Recognition of a Halomonas DUF2591 protein by a nanobody

An arginine on a β-strand, flanked by alanine and cysteine, marks this site on a DUF2591 domain-containing protein from Halomonas. It offers a partner both a charged tip and a long, nonpolar stem.

Target sequence: MRVRELEGAALDWAVAQVTGIELDIIGMPNGAQHIGLKGRTSDGWPDVYSPSTDWSQGGPLIEQHLIELHTHTGQQYGEHERWYAVCPVSATGARCSLGPTPLVAAMRALVFAKLGAEIDLPEGLK

Starting nanobody: EVQLVESGGGLVQAGDSLRLSCTASGRTSSIADMAWFRQAPGKEREFVSVIRRSDGRTDYADSVRGRFSISADSAKNTVYLQMNSLKPEDTAVYYCAVSKYDVFIDDVEVDDFTHWGQGTQVTVSS

In silico complex, binder last:
């Protein structure tokens, strides 16, 4: 699947592949998918891994990887492209990604920079 | 910000040549790489050619190599695409794009480019 198309649990799973955090895929009663931290619970429920929507989780990754955040405001760009993020790869090279939010753009850029433009998703995350 | 305006599209016959231009304006001092992409109906936007502003390095998609030539006039903030031996398969909207970061010239991805023109239509009839 193209990294620029990743969102929600699929994107969060891809971020975990960069960070090495072990996960479980969690189905919710409403049919939504979430990613749980393996072996960690709060109030009897698995701790959710959601760096693409939770600033407390995504923010440290932005800081650690020196990710730049930029608004993307031209009339030709839709709401799904309101932000772009830049993740350095080397002293002279970087990768970019677009997203509807700063965290989505940043997490896509991180995954793109570390894992490439395409990633294989687990069966339950399509 | 950076604004991009493409020109030179039109209707031509197979075997003809056409030259596209793209002029950048606004905050152009930070432009690192300039590229052409194209999108045919029902297809994804695909890479055509790229030129690095600082040293003139270029690359091309395999489908156009030997037929298309990219060049730049750095003083005018303009990139050109000379398209020779046009085929009906070259029919598409052609987009100019820029990156403010050195992309990987030999591994160009659409996601590496953050600012885009509105496109110019090229139609090649048989």
């Amino acid at each position: 699947m193209r990294v620029r198309e990743l969102e929600g649990a699929a994107l969060d799973w891809a971020v975990a592949q960069v960070t090495g955090i072990e996960l479980d895929i969690i189905g919710m009663p409403n049919g939504a998918q979430h990613i749980g931290l393996k072996g960690r619970t709060s109030d009897g429920w698995p701790d959710v891994y959601s760096p693409s929507t939770d600033w407390s989780q995504g923010g440290p990754l932005i800081e650690q990887h020196l990710i730049e955040l930029h608004t993307h405001t031209g009339q030709q760009y839709g709401e799904h492209e309101r932000w772009y993020a830049v993740c350095p790869v080397s002293a002279t090279g970087a990768r970019c990604s677009l997203g509807p939010t700063p965290l989505v753009a940043a997490m896509r850029a991180l995954v793109f920079a570390k894992l490439g433009a395409e990633i294989d998703l687990p069966e339950g995350l399509k | 910000e950076v604004q991009l305006v493409e020109s030179g599209g039109g209707l031509v016959q197979a075997g003809d040549s056409l030259r596209l231009s793209c002029t950048a304006s606004g905050r152009t001092s930070s432009i690192a790489d300039m590229a052409w992409f194209r999108q045919a109906p029902g297809k994804e936007r695909e890479f055509v050619s790229v030129i690095r502003r600082s040293d003139g390095r270029t690359d091309y998609a395999d489908s156009v190599r030997g037929r298309f030539s990219i060049s730049a006039d750095s003083a005018k903030n303009t990139v050109y695409l000379q398209m020779n031996s046009l085929k009906p398969e070259d029919t598409a909207v052609y987009y100019c794009a820029v990156s403010k970061y050195d992309v990987f010239i030999d591994d160009v991805e659409v996601d590496d480019f953050t600012h885009w023109g509105q496109g110019t239509q090229v139609t090649v009839s048989s």

Every structure and change in binding described here is a computational prediction, not an observation. Residues are numbered sequentially along each chain, without an antibody scheme.

The starting binder engages through its CDR3 loop. Its D107 and D112 form salt bridges with that arginine, R95, while its F104 lies against the same residue. Binder E109 and D111 pair with target R2 and R4, respectively, and Y101, T114 and H115 cover the region around target Y84 and V86. Note that D112 belongs to the binder and F112 to the target.

Candidate 1. Y101→F + D112→S alters a tyrosine that hydrogen-bonds to target E68 and H70, and an aspartate that touches target R95 and F112. Applied to this binder, the pair yields a looser predicted binder. No reliable pose emerges, so the loss cannot be traced to particular contacts. The starting sequence remains the working design.

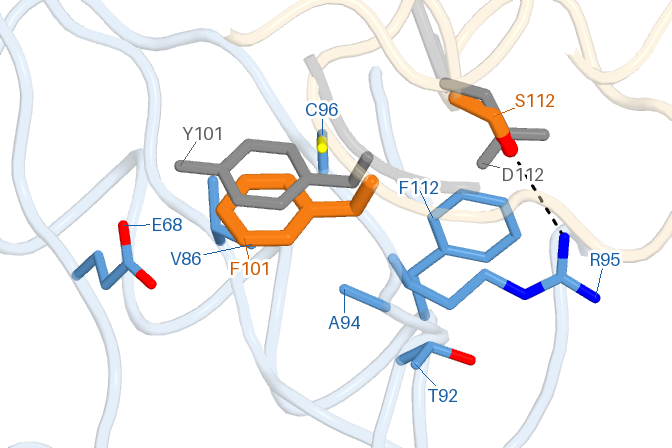
Y101→F + D112→S near target E68, V86, R95 and F112, with old side chains gray, new ones orange and target residues blue. Throughout, dashed lines are the polar contacts of just the one model drawn; the discussion ignores those that don't recur across predictions.

Candidate 2. Y101→F + D102→P removes the same hydroxyl and replaces an aspartate that grazes target T92, G93 and A94. With these mutations, the binder is expected to bind more tightly. F101 gives up the hydrogen bonds but rests on target V86, A94, R95 and C96. Binder F104 now reaches target A94 and D112 bonds to the target's C96 backbone, although T114 loses its contact with C96. Better seating of the ring or a stiffer loop may be responsible. Both mutations enter the working design.

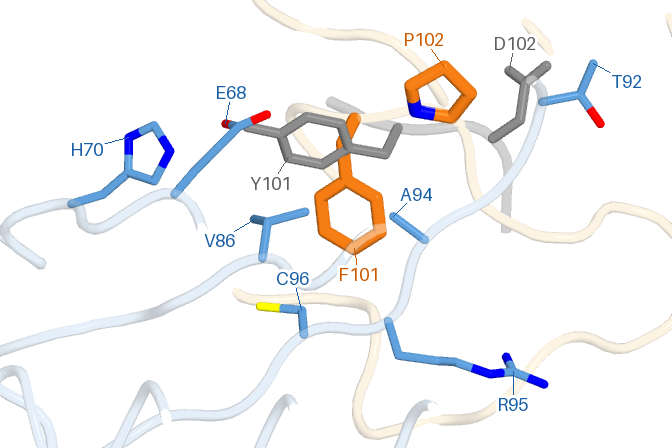
Y101→F + D102→P beside target E68, H70, V86, A94 and R95.

Candidate 3. F104→Y + D112→M changes a ring lying on target V89, G93, A94 and R95, and the aspartate that links target R95 and C96. This likely makes a far looser binder than the working design. The model cannot place it with confidence. Methionine cannot form a salt bridge, but the added hydroxyl may also carry a cost.

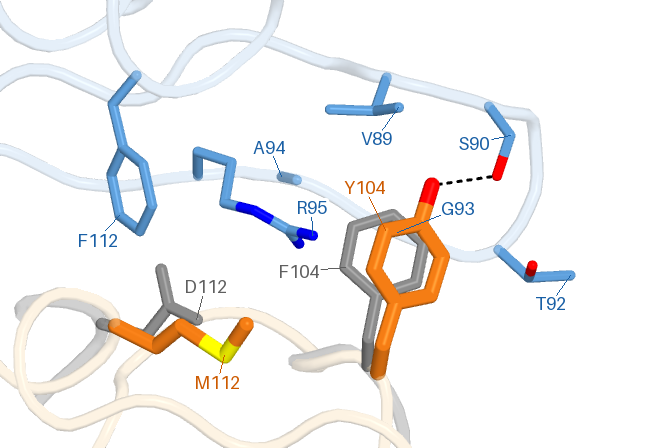
F104→Y + D112→M with target V89, G93, R95 and F112.

Candidate 4. E109→D + D112→S shortens a glutamate resting against target F112 and replaces the aspartate paired with target R95. Predicted affinity goes down. D109 keeps its neighbour and adds a salt bridge to target R2, while S112 makes only a hydrogen bond to R95. The new ion pair apparently does not repay the loss of the aspartate's charge and its bond to the target backbone.

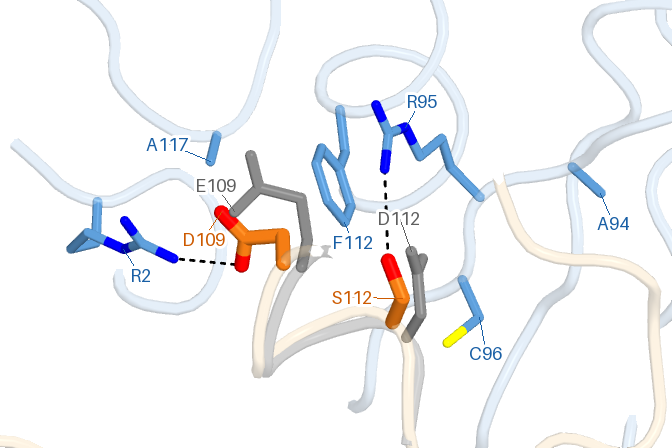
E109→D + D112→S with target R2, R95, C96 and F112.

Candidate 5. F101→G + V110→L removes the ring that covers target V86, A94, R95 and C96, and enlarges a valine that skims target R4. The binder's modelled hold on the target loosens. G101 scarcely reaches V86 and C96, and L110 finds no lasting partner. The missing ring is the likelier cause, and new packing by binder K100 and P102 does not seem to compensate.

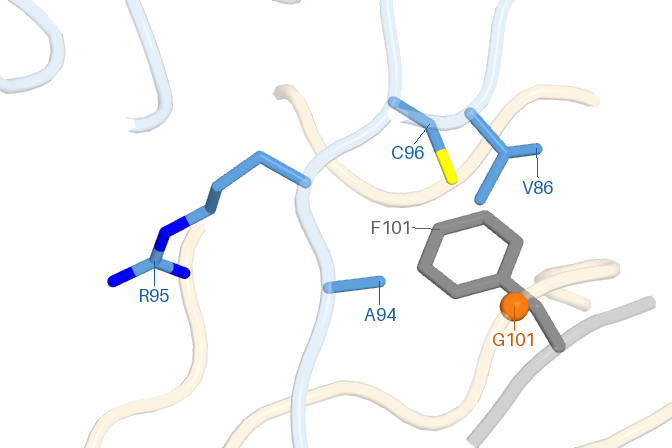
F101→G over target V86, A94, R95 and C96.

Candidate 6. P102→G replaces a proline in glancing contact with target T92, G93 and A94. The mutation yields a binder predicted to be about equivalent to the working design. G102 makes a backbone-to-backbone hydrogen bond with target A94, which may offset the greater flexibility of glycine. The proline ring appears dispensable, but it stays in the working design.

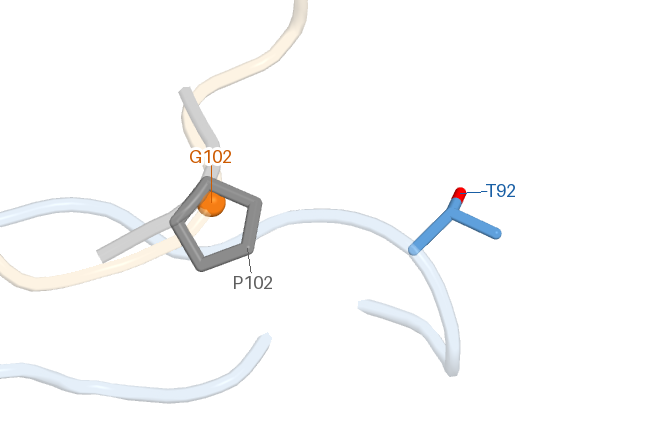
P102→G next to target T92.

Candidate 7. F101→R + D111→K puts positive charges in place of the ring on target V86 and the aspartate paired with target R4. With these mutations, the binder is expected to bind far less tightly. No dependable pose is found. Repulsion is a reasonable inference, since the original residues lie against target R95 and R4, respectively.

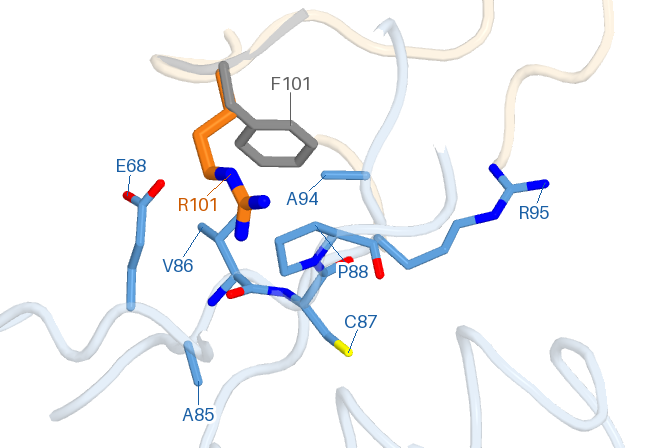
F101→R, laid onto the earlier design's pose, among target E68, V86, A94 and R95.

Candidate 8. V103→T + E109→F changes a valine with no persistent contact and the glutamate against target F112. This likely makes a tighter binder than the working design. T103 only brushes target T92, G93 and A94, whereas F109 nestles against target R95, F112 and A117. An aromatic ring plausibly suits this largely nonpolar patch better than a carboxylate, although neither mutation is tested alone. Both are carried forward, despite a few contacts lost elsewhere.

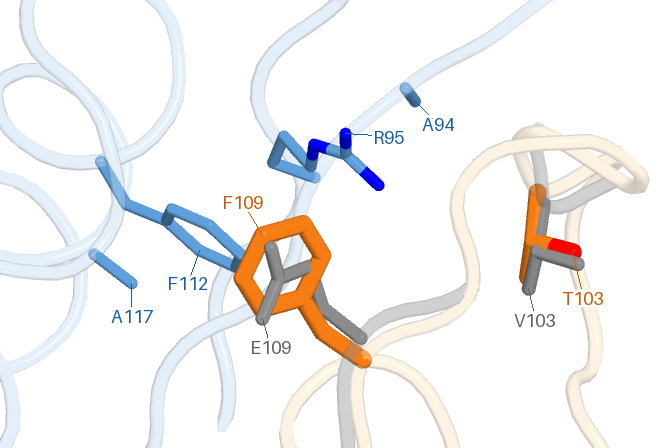
V103→T + E109→F with target A94, R95, F112 and A117.

Candidate 9. F101→W + F109→T enlarges the ring on target V86 and C96 and removes the one on target R95, F112 and A117. Predicted affinity goes down sharply, and the binder's placement is uncertain. Tryptophan may be too bulky for the first patch, threonine too small for the second, or both.

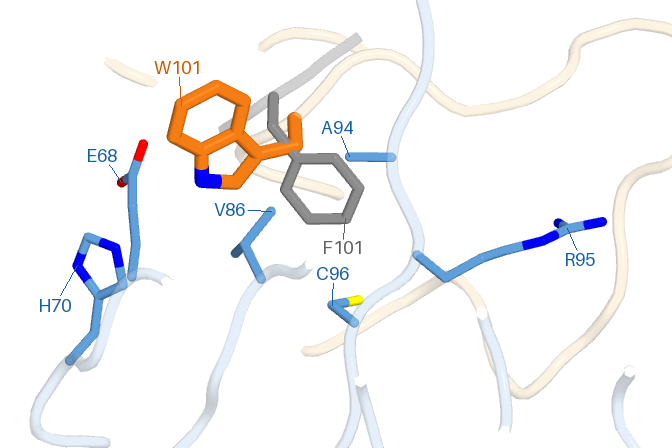
F101→W among target E68, H70, V86 and C96.

Candidate 10. T114→S takes a methyl group from a residue that leans on target Y84 and hydrogen-bonds through its backbone to target H72. The computed hold on the target loosens. Serine keeps both interactions, though binder D112 no longer packs against target R95. The local contacts do not explain the result; perhaps the branched threonine helps to shape the loop.

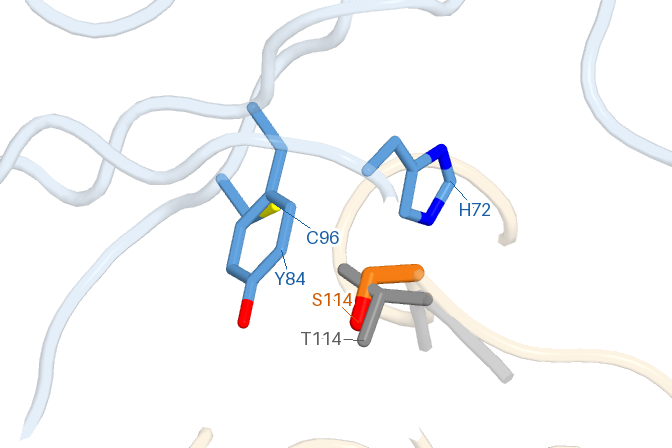
T114→S beside target H72, Y84 and C96.

Candidate 11. F104→Y + T114→I adds a hydroxyl to the ring on target V89, G93, A94 and R95, and removes one from the residue beside target H72 and Y84. The pair yields a much looser predicted binder. Both residues keep their partners, and I114 also reaches target L98, so the contacts offer no clear cause. Burial of an unpaired tyrosine hydroxyl is one possibility, and crowding by isoleucine another.

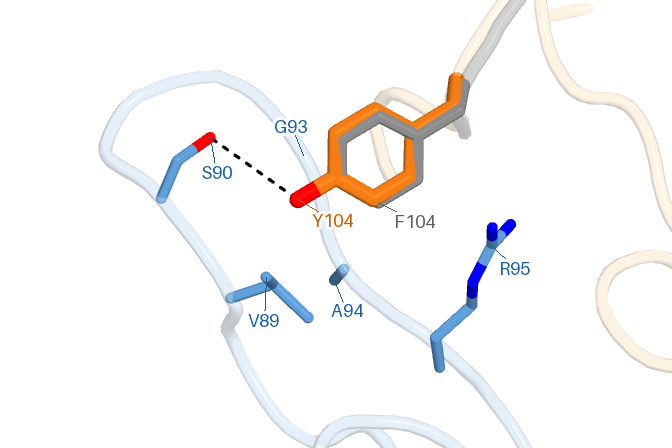
F104→Y against target V89, G93, A94 and R95.

Candidate 12. D112→Q substitutes a longer, neutral amide for the carboxylate that engages target R95 and the C96 backbone. With this mutation, the binder is expected to bind less tightly. Q112 still touches target R95 and F112 and hydrogen-bonds to the arginine, but the salt bridge and backbone bond are gone. Binder F101 and D111 also lose some packing. As a lone mutation, it suggests that polarity cannot stand in for aspartate's charge and length.

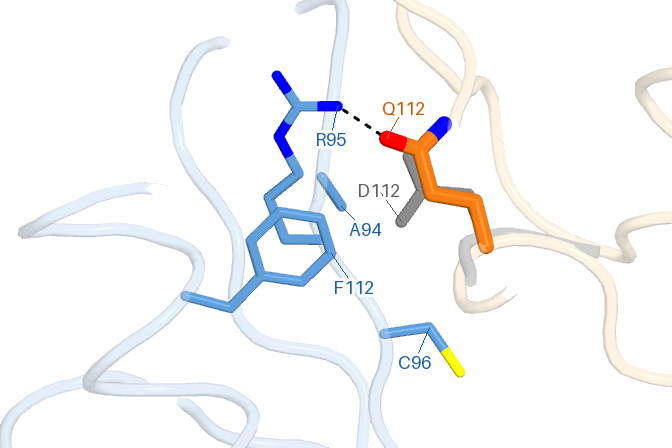
D112→Q with target A94, R95, C96 and F112.

Candidate 13. T103→W + T114→K replaces two threonines, one at the fringe of target T92, G93 and A94, the other against target H72 and Y84. This likely makes a far looser binder than the working design. There is no trustworthy pose to inspect. Both new side chains are much larger, and either might keep the loop from settling.

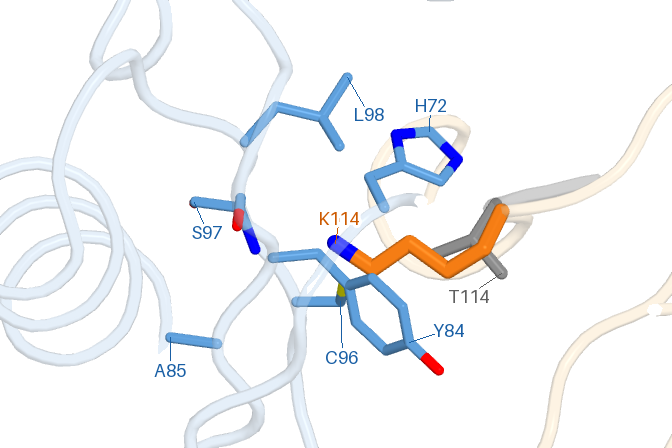
T114→K, laid onto the earlier design's pose, near target H72, Y84, C96 and L98.

Candidate 14. F101→R + F104→Y changes both rings that touch target A94 and R95. Predicted affinity goes down steeply. R101 forms a salt bridge with target E68 and keeps V86, but loses A94, R95 and C96; Y104 also loses A94. The ion pair seems a poor exchange for aromatic packing. Each mutation has appeared in other large predicted losses, though never alone.

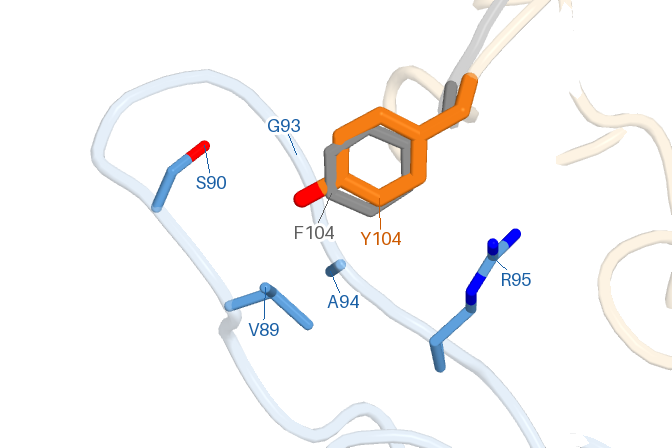
F104→Y beside target V89, S90, G93 and R95.

Candidate 15. D112→L swaps the aspartate bonded to target R95 and C96 for a nonpolar residue of similar shape. The modelled hold on the target loosens greatly, and no convincing pose remains. Leucine's side chain offers neither a charge nor a hydrogen bond, which may be why it fares worse than glutamine.

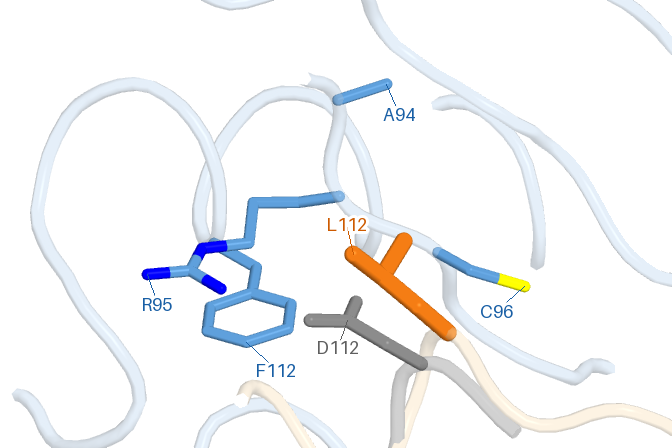
D112→L, laid onto the earlier design's pose, with target R95, C96 and F112.

Candidate 16. P102→L replaces a proline whose backbone, in the present working design, hydrogen-bonds to that of target A94. The mutation yields a tighter predicted binder. L102 preserves the bond and adds packing against target T92. Since glycine made little difference in an earlier background, the gain probably comes from the added contact more than from removing proline. The working design takes up L102.

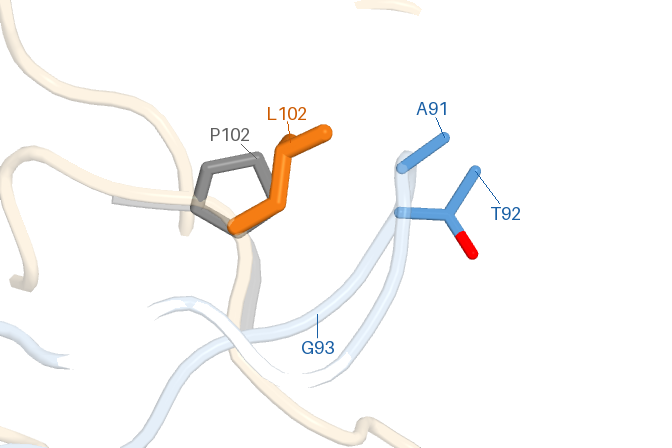
P102→L beside target A91, T92 and G93.

Candidate 17. D112→Y + H115→L replaces the aspartate at target R95 and C96 and a histidine resting on target Y84. With these mutations, the binder is expected to bind far less tightly. It adopts a different pose, in which Y112 meets target L98 and L115 has no stable contact. Losing the salt bridge while adding bulk plausibly dislodges the loop, though the loss of histidine may contribute.

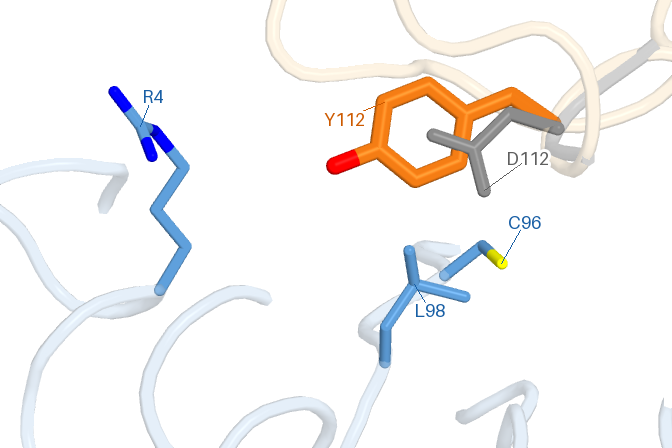
D112→Y, with the old binder laid onto the new pose, near target R4, C96 and L98.

The best design is candidate 16, which carries Y101→F + D102→L + V103→T + E109→F relative to the start. It is predicted to bind far more tightly than the starting nanobody, and its interface is modelled with confidence.

Final sequence: EVQLVESGGGLVQAGDSLRLSCTASGRTSSIADMAWFRQAPGKEREFVSVIRRSDGRTDYADSVRGRFSISADSAKNTVYLQMNSLKPEDTAVYYCAVSKFLTFIDDVFVDDFTHWGQGTQVTVSS

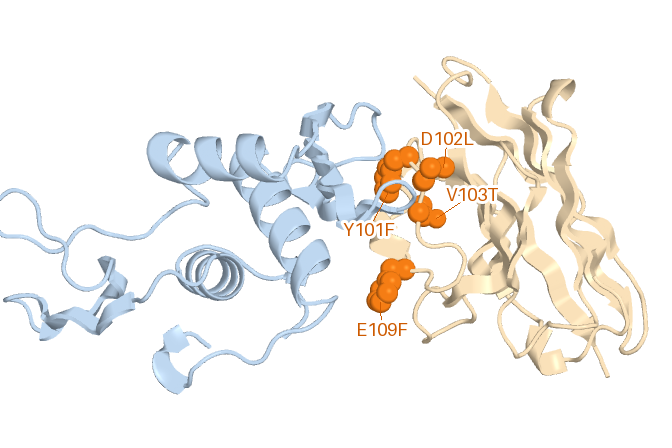
The final complex, with the target pale blue, the binder pale orange and the side chains that differ from the start as orange spheres.

The predictions favor a binder that surrounds target R95 with both acids and aromatic rings. Binder D107 and D112 supply the salt bridges, and D112 also bonds to the target's C96 backbone. This is the best-supported preference, since every candidate lacking D112 loses predicted affinity. Binder F101, F104 and F109 all touch the arginine, while extending respectively to target V86 and C96, to V89 and G93, and to F112 and A117. The case for each ring rests on paired mutations and is less direct.

Around this core, the predictions favor leucine at binder position 102, which packs against target T92 while keeping the backbone bond to A94, and threonine at 114, beside target H72 and Y84. Binder D111 and framework E44 pair with target R4 and R2, respectively. The changes to avoid are a neutral residue at binder position 112 and serine at 114. With less certainty, the predictions also disfavor glycine, tryptophan or arginine at 101, tyrosine at 104, a positive charge at 111, and larger side chains at 114.